# Minibinder designs against 40S ribosomal protein S24

Target, 40S ribosomal protein S24: MSTATIRTRRYMSNRLLCRKQMVCDVLHPGLASVSKKEIREKLAVMYKTTPDVVFVFGFRTNFGGGKSTGFALIYDTLDHAKKFEPKHRLGRHGLYEKKKMTRKQRKERKNRMKKE

Starting binder: ESAAEKFIRLLAEGEGKDLTVEEAIEAYQKMEDYLAEMEMEIEESGESAEAAEEEFRELMERYMDFMEKVYERIFQ

The predicted pose of the binder on its target:
């Protein structure tokens, strides 16, 4: 039986950016990791909102396994999320489409920048 | 100058100041853009990004400290 428990800390309601922000601890004994989709769904339930306004990032499994720590932002509305959330993270949710380059093109561009 | 170096400079410029609401929002948006650039660079580097991931998490923690202090000054 696999279960994951979410605990939040450093919780702050940021009225300037119309969001709630927190450090998110995920306890997943017996599991290698927990998907961001699952984390977003669990946070949405905990804070009585929808996953669309929940953004998670920066997760890393702690030494010893079974626990991961990352960051979570929960916006008041989707419109506020579109206004304040970086386009990179909006793109993960399908809310912003960056000018697409192939993986090969991105690698070539990155390599040129490193040489300079 | 790297995204991390730009973020650190912007953070240092804003620490301890009595920012207006407008100034705070502008700083937050710029800082979040730099953090997103760091996040993208880590994703592109894959498994070789361990040190960069640690730096990102440290800077994110400092960013959370900064936001808390600015918020207290504006609303205290």
């Amino acid at each position: 039986m696999s279960t994951a428990t979410i605990r939040t800390r450093r919780y702050m309601s940021n009225r300037l950016l119309c969001r709630k922000q927190m450090v998110c601890d995920v306890l997943h004994p017996g599991l290698a990791s927990v998907s961001k989709k699952e984390i977003r769904e669990k946070l949405a339930v905990m804070y009585k909102t929808t996953p669309d306004v929940v953004f998670v990032f920066g997760f890393r499994t702690n030494f010893g396994g079974g626990k991961s720590t990352g960051f979570a932002l929960i916006y008041d509305t989707l419109d506020h999320a579109k206004k304040f959330e970086p386009k990179h993270r909006l793109g993960r949710h399908g809310l912003y489409e960056k000018k697409k380059m192939t993986r090969k093109q991105r690698k070539e561009r990155k390599n040129r920048m490193k040489k300079e | 100058e790297s995204a991390a170096e730009k973020f650190i400079r912007l953070l240092a410029e804003g620490e301890g100041k009595d920012l207006t609401v407008e100034e705070a929002i502008e700083a937050y948006q710029k800082m979040e853009d730099y953090l997103a650039e760091m996040e993208m660079e880590i994703e592109e580097s894959g498994e070789s990004a361990e040190a960069a991931e640690e730096e990102f998490r440290e800077l994110m923690e400092r960013y959370m400290d900064f936001m808390e202090k600015v918020y207290e000054r504006i609303f205290q």

All structures and binding effects described here were predicted by computation, and none was measured.

## The strand surface and the patch around target Phe84 and His88

The first design changed binder arginine 57 to histidine, which was predicted to be advantageous. In the binder's third helix, the arginine had hydrogen-bonded to the backbone of target Gly58 and rested against target Arg60. Histidine kept both contacts and added packing with target Thr69 and Phe71, although binder Glu50 lost its salt bridge to target Arg60. A compact, mostly neutral ring probably suited this spot better than one positive charge beside another. This design became the baseline.

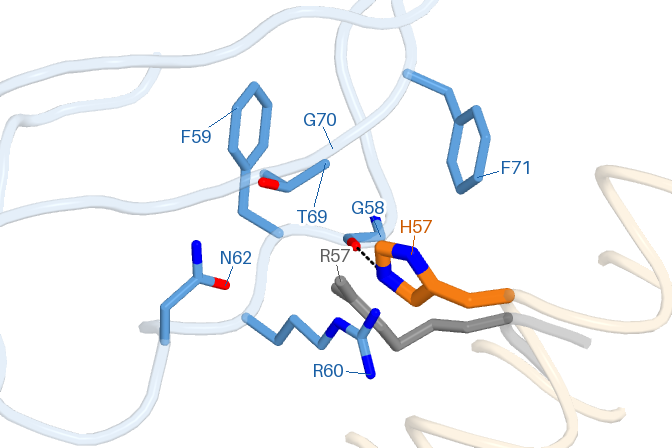
Binder arginine 57 (gray) to histidine (orange), with target residues including Gly58, Arg60, Thr69 and Phe71 in blue. Each close-up shows one of several predicted models, with close polar atoms joined by dashes; the text goes by what most predictions agree on, which may be fewer bonds.

Swapping alanine 36 to aspartate, in the binder's second helix, was predicted to be tolerated. Aspartate kept the alanine's contact with target Pro86 and also packed against and hydrogen-bonded to target His88. Binder Glu39 lost its own hydrogen bond to that histidine, so one bond may simply have replaced another. The baseline stayed.

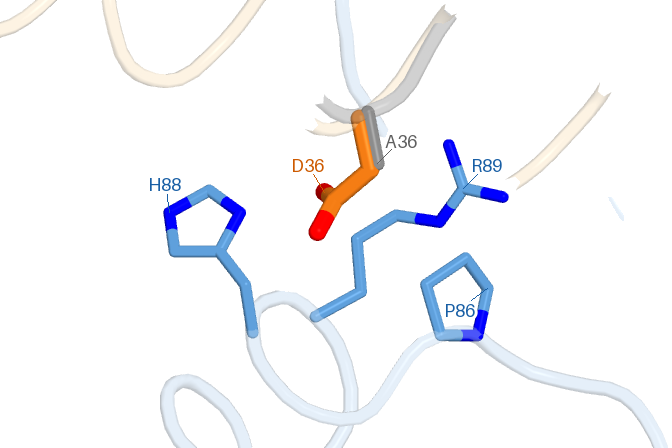
Binder alanine 36 to aspartate, beside target Pro86, His88 and Arg89.

Glutamine 29 to leucine, in the same helix, came out level in the prediction and was not kept. The glutamine had only grazed target Lys83 and Phe84, whereas leucine settled against the phenylalanine ring. Binder Glu43 gained a salt bridge to target Lys36 while binder Glu39 lost contact with target His88, and these changes may have offset each other.

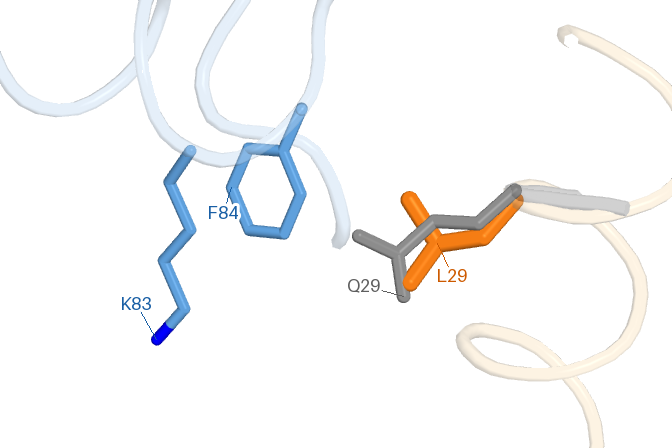
Binder glutamine 29 to leucine, near target Lys83 and Phe84.

No change in affinity was expected from glutamine in place of the third helix's glutamate 53. The glutamate had scarcely reached target Arg60, and the glutamine merely brushed target Phe59 and Arg60. Removing the charge thus broke no salt bridge and built nothing substantial. The baseline was unchanged.

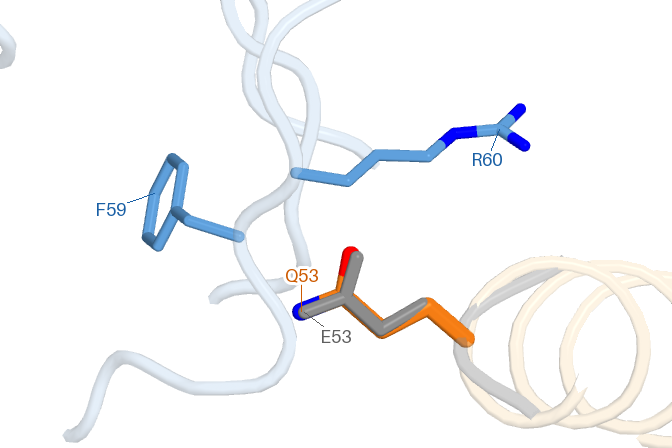
Binder glutamate 53 to glutamine, near target Phe59 and Arg60, with the old binder laid onto the new pose.

The next design combined methionine 60 to arginine with methionine 64 to proline, and was predicted to be severely damaging. Binder Met60 had lain against target Phe57 and Phe71. Arginine still reached both rings but brought a positive charge close to target Arg19. Binder Met64 had packed against target Arg10, Met22, Val23 and Phe71, whereas proline touched only target Met12.

The binder shifted on the target, and its His57, Met67 and Glu68 lost contacts too. Charge repulsion, lost hydrophobic packing and proline's tendency to disrupt a helix were all plausible causes, but the two swaps were not tested separately. Both were dropped.

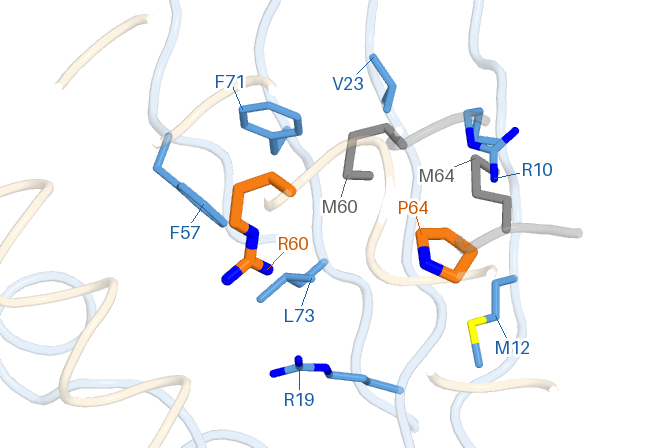
Binder methionine 60 to arginine and methionine 64 to proline, among target Arg10, Met12, Arg19, Val23, Phe57 and Phe71.

Further along the third helix, methionine 67 to glutamine was expected neither to help nor to hurt. The methionine had packed against target Gln21, while glutamine hydrogen-bonded to it and leaned on target Met12. The site appeared to accept either a polar or a nonpolar side chain of this length. Methionine remained in the baseline.

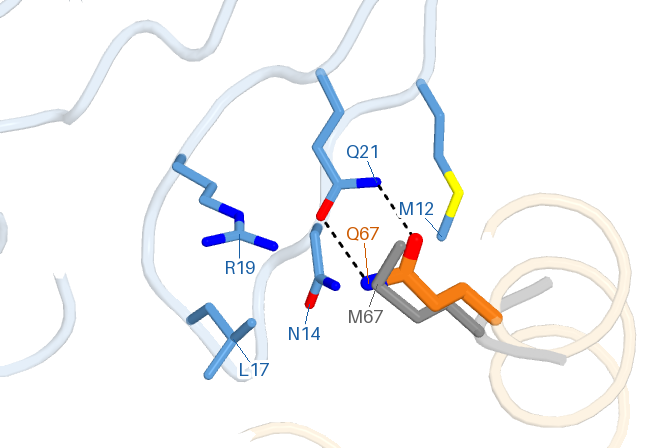
Binder methionine 67 to glutamine, with target Met12, Arg19 and Gln21.

A design changing glutamine 29 to methionine was predicted to be tolerated and was not carried forward. Like leucine, methionine turned a glancing contact into packing against target Phe84, this time with no other contacts changing. The two results suggested that a hydrophobic side chain here added little.

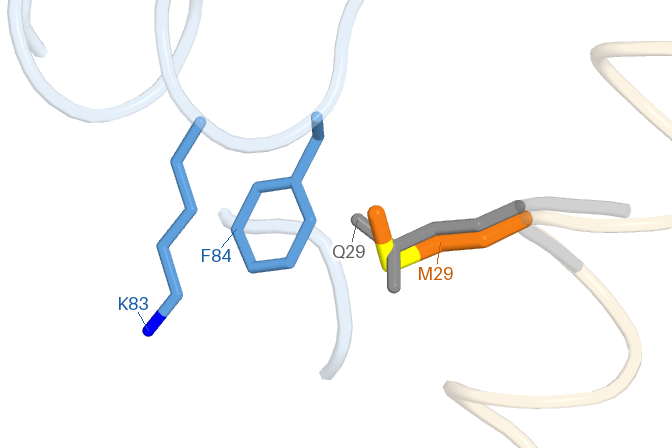
Binder glutamine 29 to methionine, near target Lys83 and Phe84.

Histidine 57 to phenylalanine, together with glutamate 68 to arginine, came out behind in the prediction. Phenylalanine still packed against target Thr69 and Phe71, but it lost the contact with target Arg60 and had no polar group to bond with the target's Gly58 backbone. At binder position 68, a salt bridge to target Arg10 gave way to two neighboring positive charges. Either swap could have caused the setback, and neither was kept.

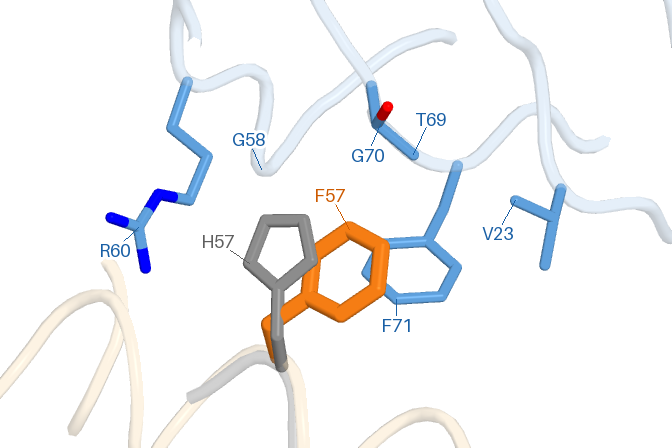
Binder histidine 57 to phenylalanine, with target Gly58, Arg60, Thr69 and Phe71.

## The target loop from Arg15 to Leu17

Changing tyrosine 71 to glutamate, near the end of the binder's third helix, was expected to enhance affinity. The tyrosine had lain across target Met12, Asn14 and Arg15. Glutamate stayed against Asn14, formed a salt bridge with Arg15 and accepted a hydrogen bond from that arginine's backbone. Binder Glu68 also gained packing with target Met12, and binder Phe75 with target Arg15. A carboxylate that engaged both side chain and backbone probably matched this basic loop better than a ring did. The design became the new baseline.

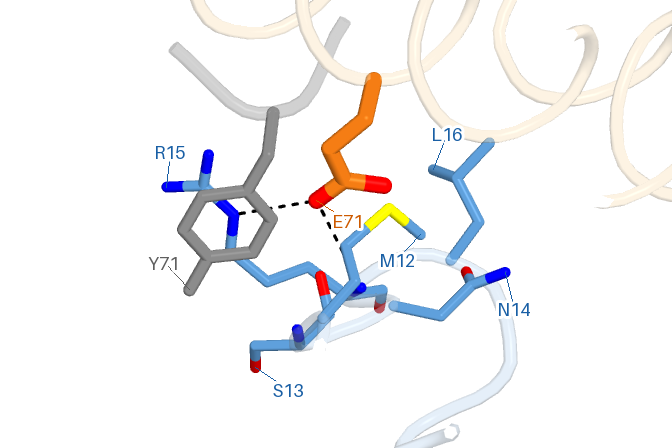
Binder tyrosine 71 to glutamate, beside target Met12, Asn14, Arg15 and Leu16.

In the second helix, isoleucine 25 to valine was paired with tyrosine 28 to glutamine, and the design was expected to reduce affinity. Valine packed against target Leu16, which the isoleucine had only skimmed. The tyrosine had covered both target Leu16 and Leu17, whereas glutamine kept only Leu17 and added a hydrogen bond to target Asn14. This design alone could not apportion the blame, and the baseline stood.

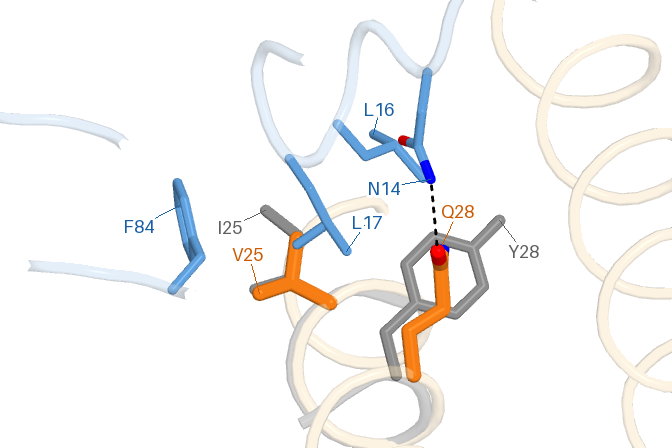
Binder isoleucine 25 to valine and tyrosine 28 to glutamine, with target Asn14, Leu16, Leu17 and Phe84.

On its own, tyrosine 28 to glutamine was also predicted to be damaging. Glutamine again bonded to target Asn14 and gave up target Leu16. Binder Ile25 now packed against that leucine, while binder Asp-free contacts shifted nearby, with Glu32 losing its salt bridge to target Arg89. This swap was therefore enough to explain the paired result, probably because a hydrogen bond could not replace a broad ring over two leucines. Tyrosine was retained.

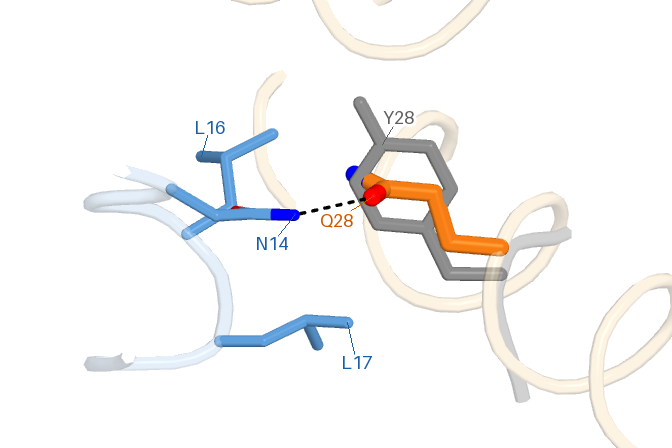
Binder tyrosine 28 to glutamine, with target Asn14, Leu16 and Leu17.

## Around target Pro86, Arg60 and Arg10

Two other second-helix swaps, alanine 36 to leucine and glutamate 41 to aspartate, together came out even in the prediction. Leucine extended the alanine's packing from target Pro86 to His88. Aspartate formed salt bridges with target Arg103 and Arg106, where the glutamate had held no lasting contact. Several contacts appeared elsewhere, but binder Glu32 lost its bridge to target Arg89 and binder Glu39 its hydrogen bond to target His88. The gains and losses may have cancelled, and neither swap was adopted.

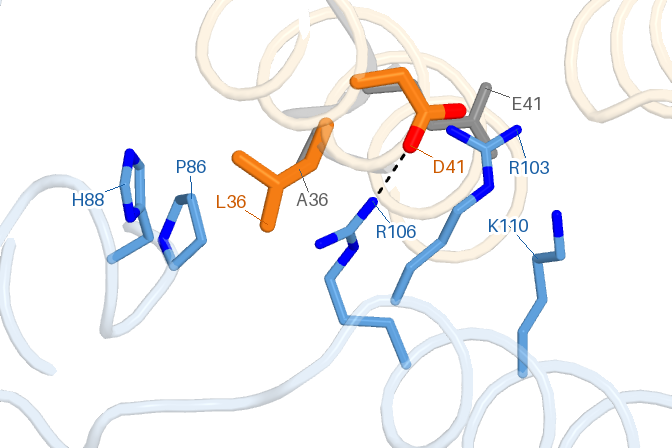
Binder alanine 36 to leucine and glutamate 41 to aspartate, with target Pro86, His88, Arg103 and Arg106.

With glutamate 32 changed to aspartate and glutamate 53 to methionine, the next design came out ahead in the prediction. Binder Glu32 had bridged target Arg19 and Arg89. The shorter aspartate kept Arg19, let go of Arg89 and packed against target Pro86. Methionine lay against target Gly58 and Arg60, where glutamate and glutamine had made only faint contact. Closer packing at either site could have supplied the gain, since neither swap was made alone. Both entered the baseline.

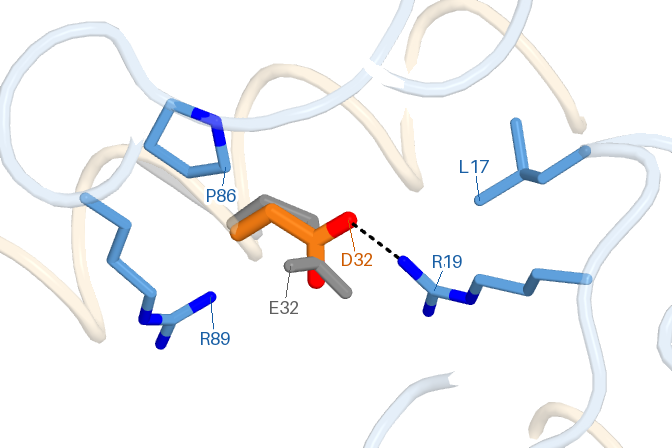
Binder glutamate 32 to aspartate, with target Leu17, Arg19, Pro86 and Arg89.

The third-helix swap of glutamate 61 to tyrosine was predicted to be tolerated. It exchanged a salt bridge to target Arg10 for ring packing against target Val23 and Phe71, and binder Glu39 lost a bridge to target Arg89. The new packing seemed to make up for the lost charge pairing but no more, so the baseline held.

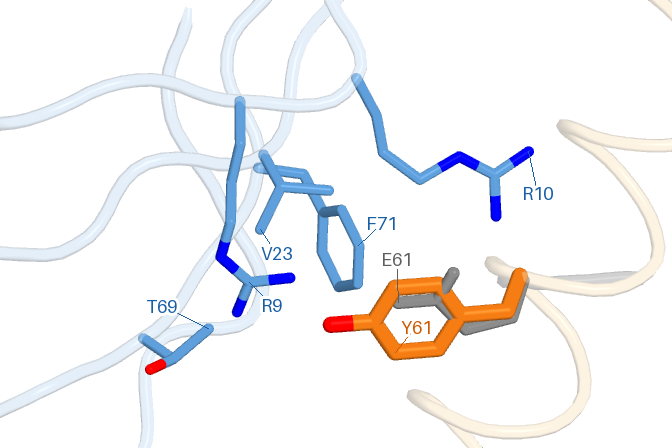
Binder glutamate 61 to tyrosine, with target Arg10, Val23 and Phe71.

Combining leucine 35 to phenylalanine with glutamate 61 to tyrosine was expected to leave affinity about the same. Tyrosine made the same trade as before. At position 35 in the binder's second helix, both side chains only grazed target Arg89, so the larger ring apparently found nothing more to cover. Neither swap was kept.

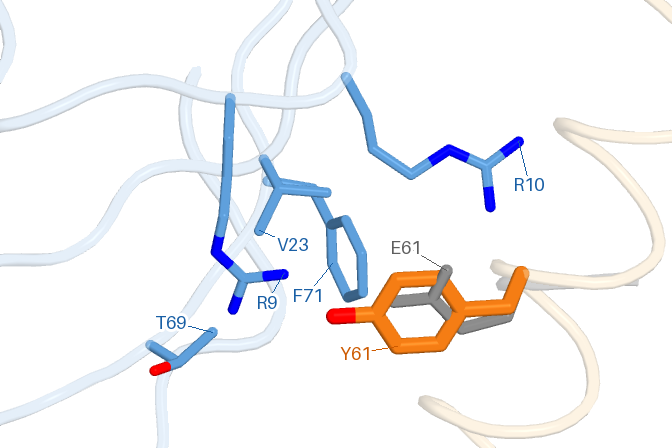
Binder glutamate 61 to tyrosine in the paired design, with target Arg10, Val23 and Phe71.

Shortening glutamate 61 to aspartate likewise made no real difference in the prediction. Aspartate preserved the salt bridge to target Arg10, and binder Glu54 gained one to target Arg60. The position appeared permissive, perhaps because binder Asp65 and Glu68 also paired with target Arg10. The baseline was left as it was.

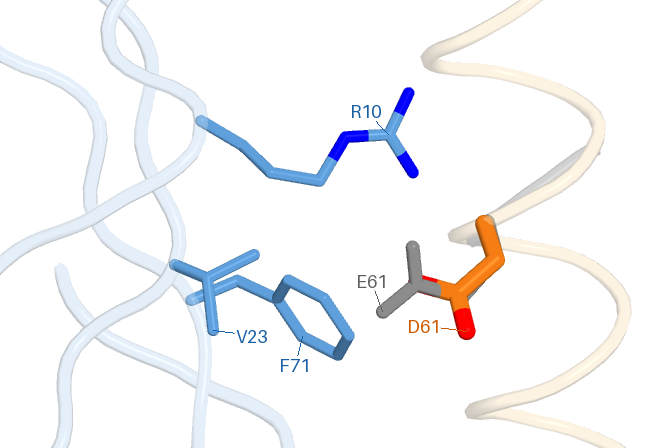
Binder glutamate 61 to aspartate, with target Arg10, Val23 and Phe71.

## The whole interface

The best design carried arginine 57 to histidine, tyrosine 71 to glutamate, glutamate 32 to aspartate and glutamate 53 to methionine. It came out far ahead of the starting binder in the prediction, and its interface was modelled with confidence.

Best binder: ESAAEKFIRLLAEGEGKDLTVEEAIEAYQKMDDYLAEMEMEIEESGESAEAAMEEFHELMERYMDFMEKVEERIFQ

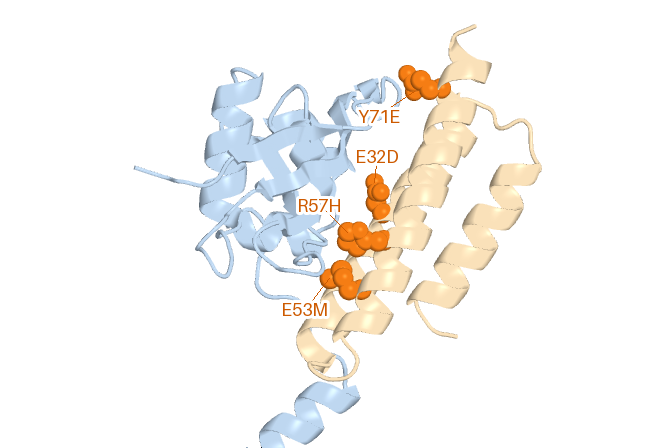
The whole complex, with the target in pale blue, the binder in pale orange and the side chains that differ from the start as orange spheres.

The predictions favored hydrophobic packing framed by acidic side chains. Binder Phe56, Met60 and Met64 covered the strand surface around target Val23, Phe57 and Phe71, and binder Tyr28 supplied a broad ring over target Leu16 and Leu17. At binder position 57, histidine was favored for combining packing with a hydrogen bond to the target's Gly58 backbone. Methionine at 53 and aspartate at 32 were supported only as a pair.

Among the charges, the clearest predicted gain was binder Glu71 facing target Arg15. Binder Asp32 met target Arg19, binder Glu39 and Glu43 met target Arg92, and binder Glu61, Asp65 and Glu68 surrounded target Arg10, though these pairings were mostly not tested individually. Binder positions 29, 35, 36, 61 and 67 accepted the alternatives tried without predicted benefit.

The predictions argued against replacing the ring at binder position 28 with glutamine. On the weaker evidence of paired swaps, they also discouraged positive charges near target Arg10 or Arg19, proline within the third helix, and loss of the hydrogen bond from binder position 57.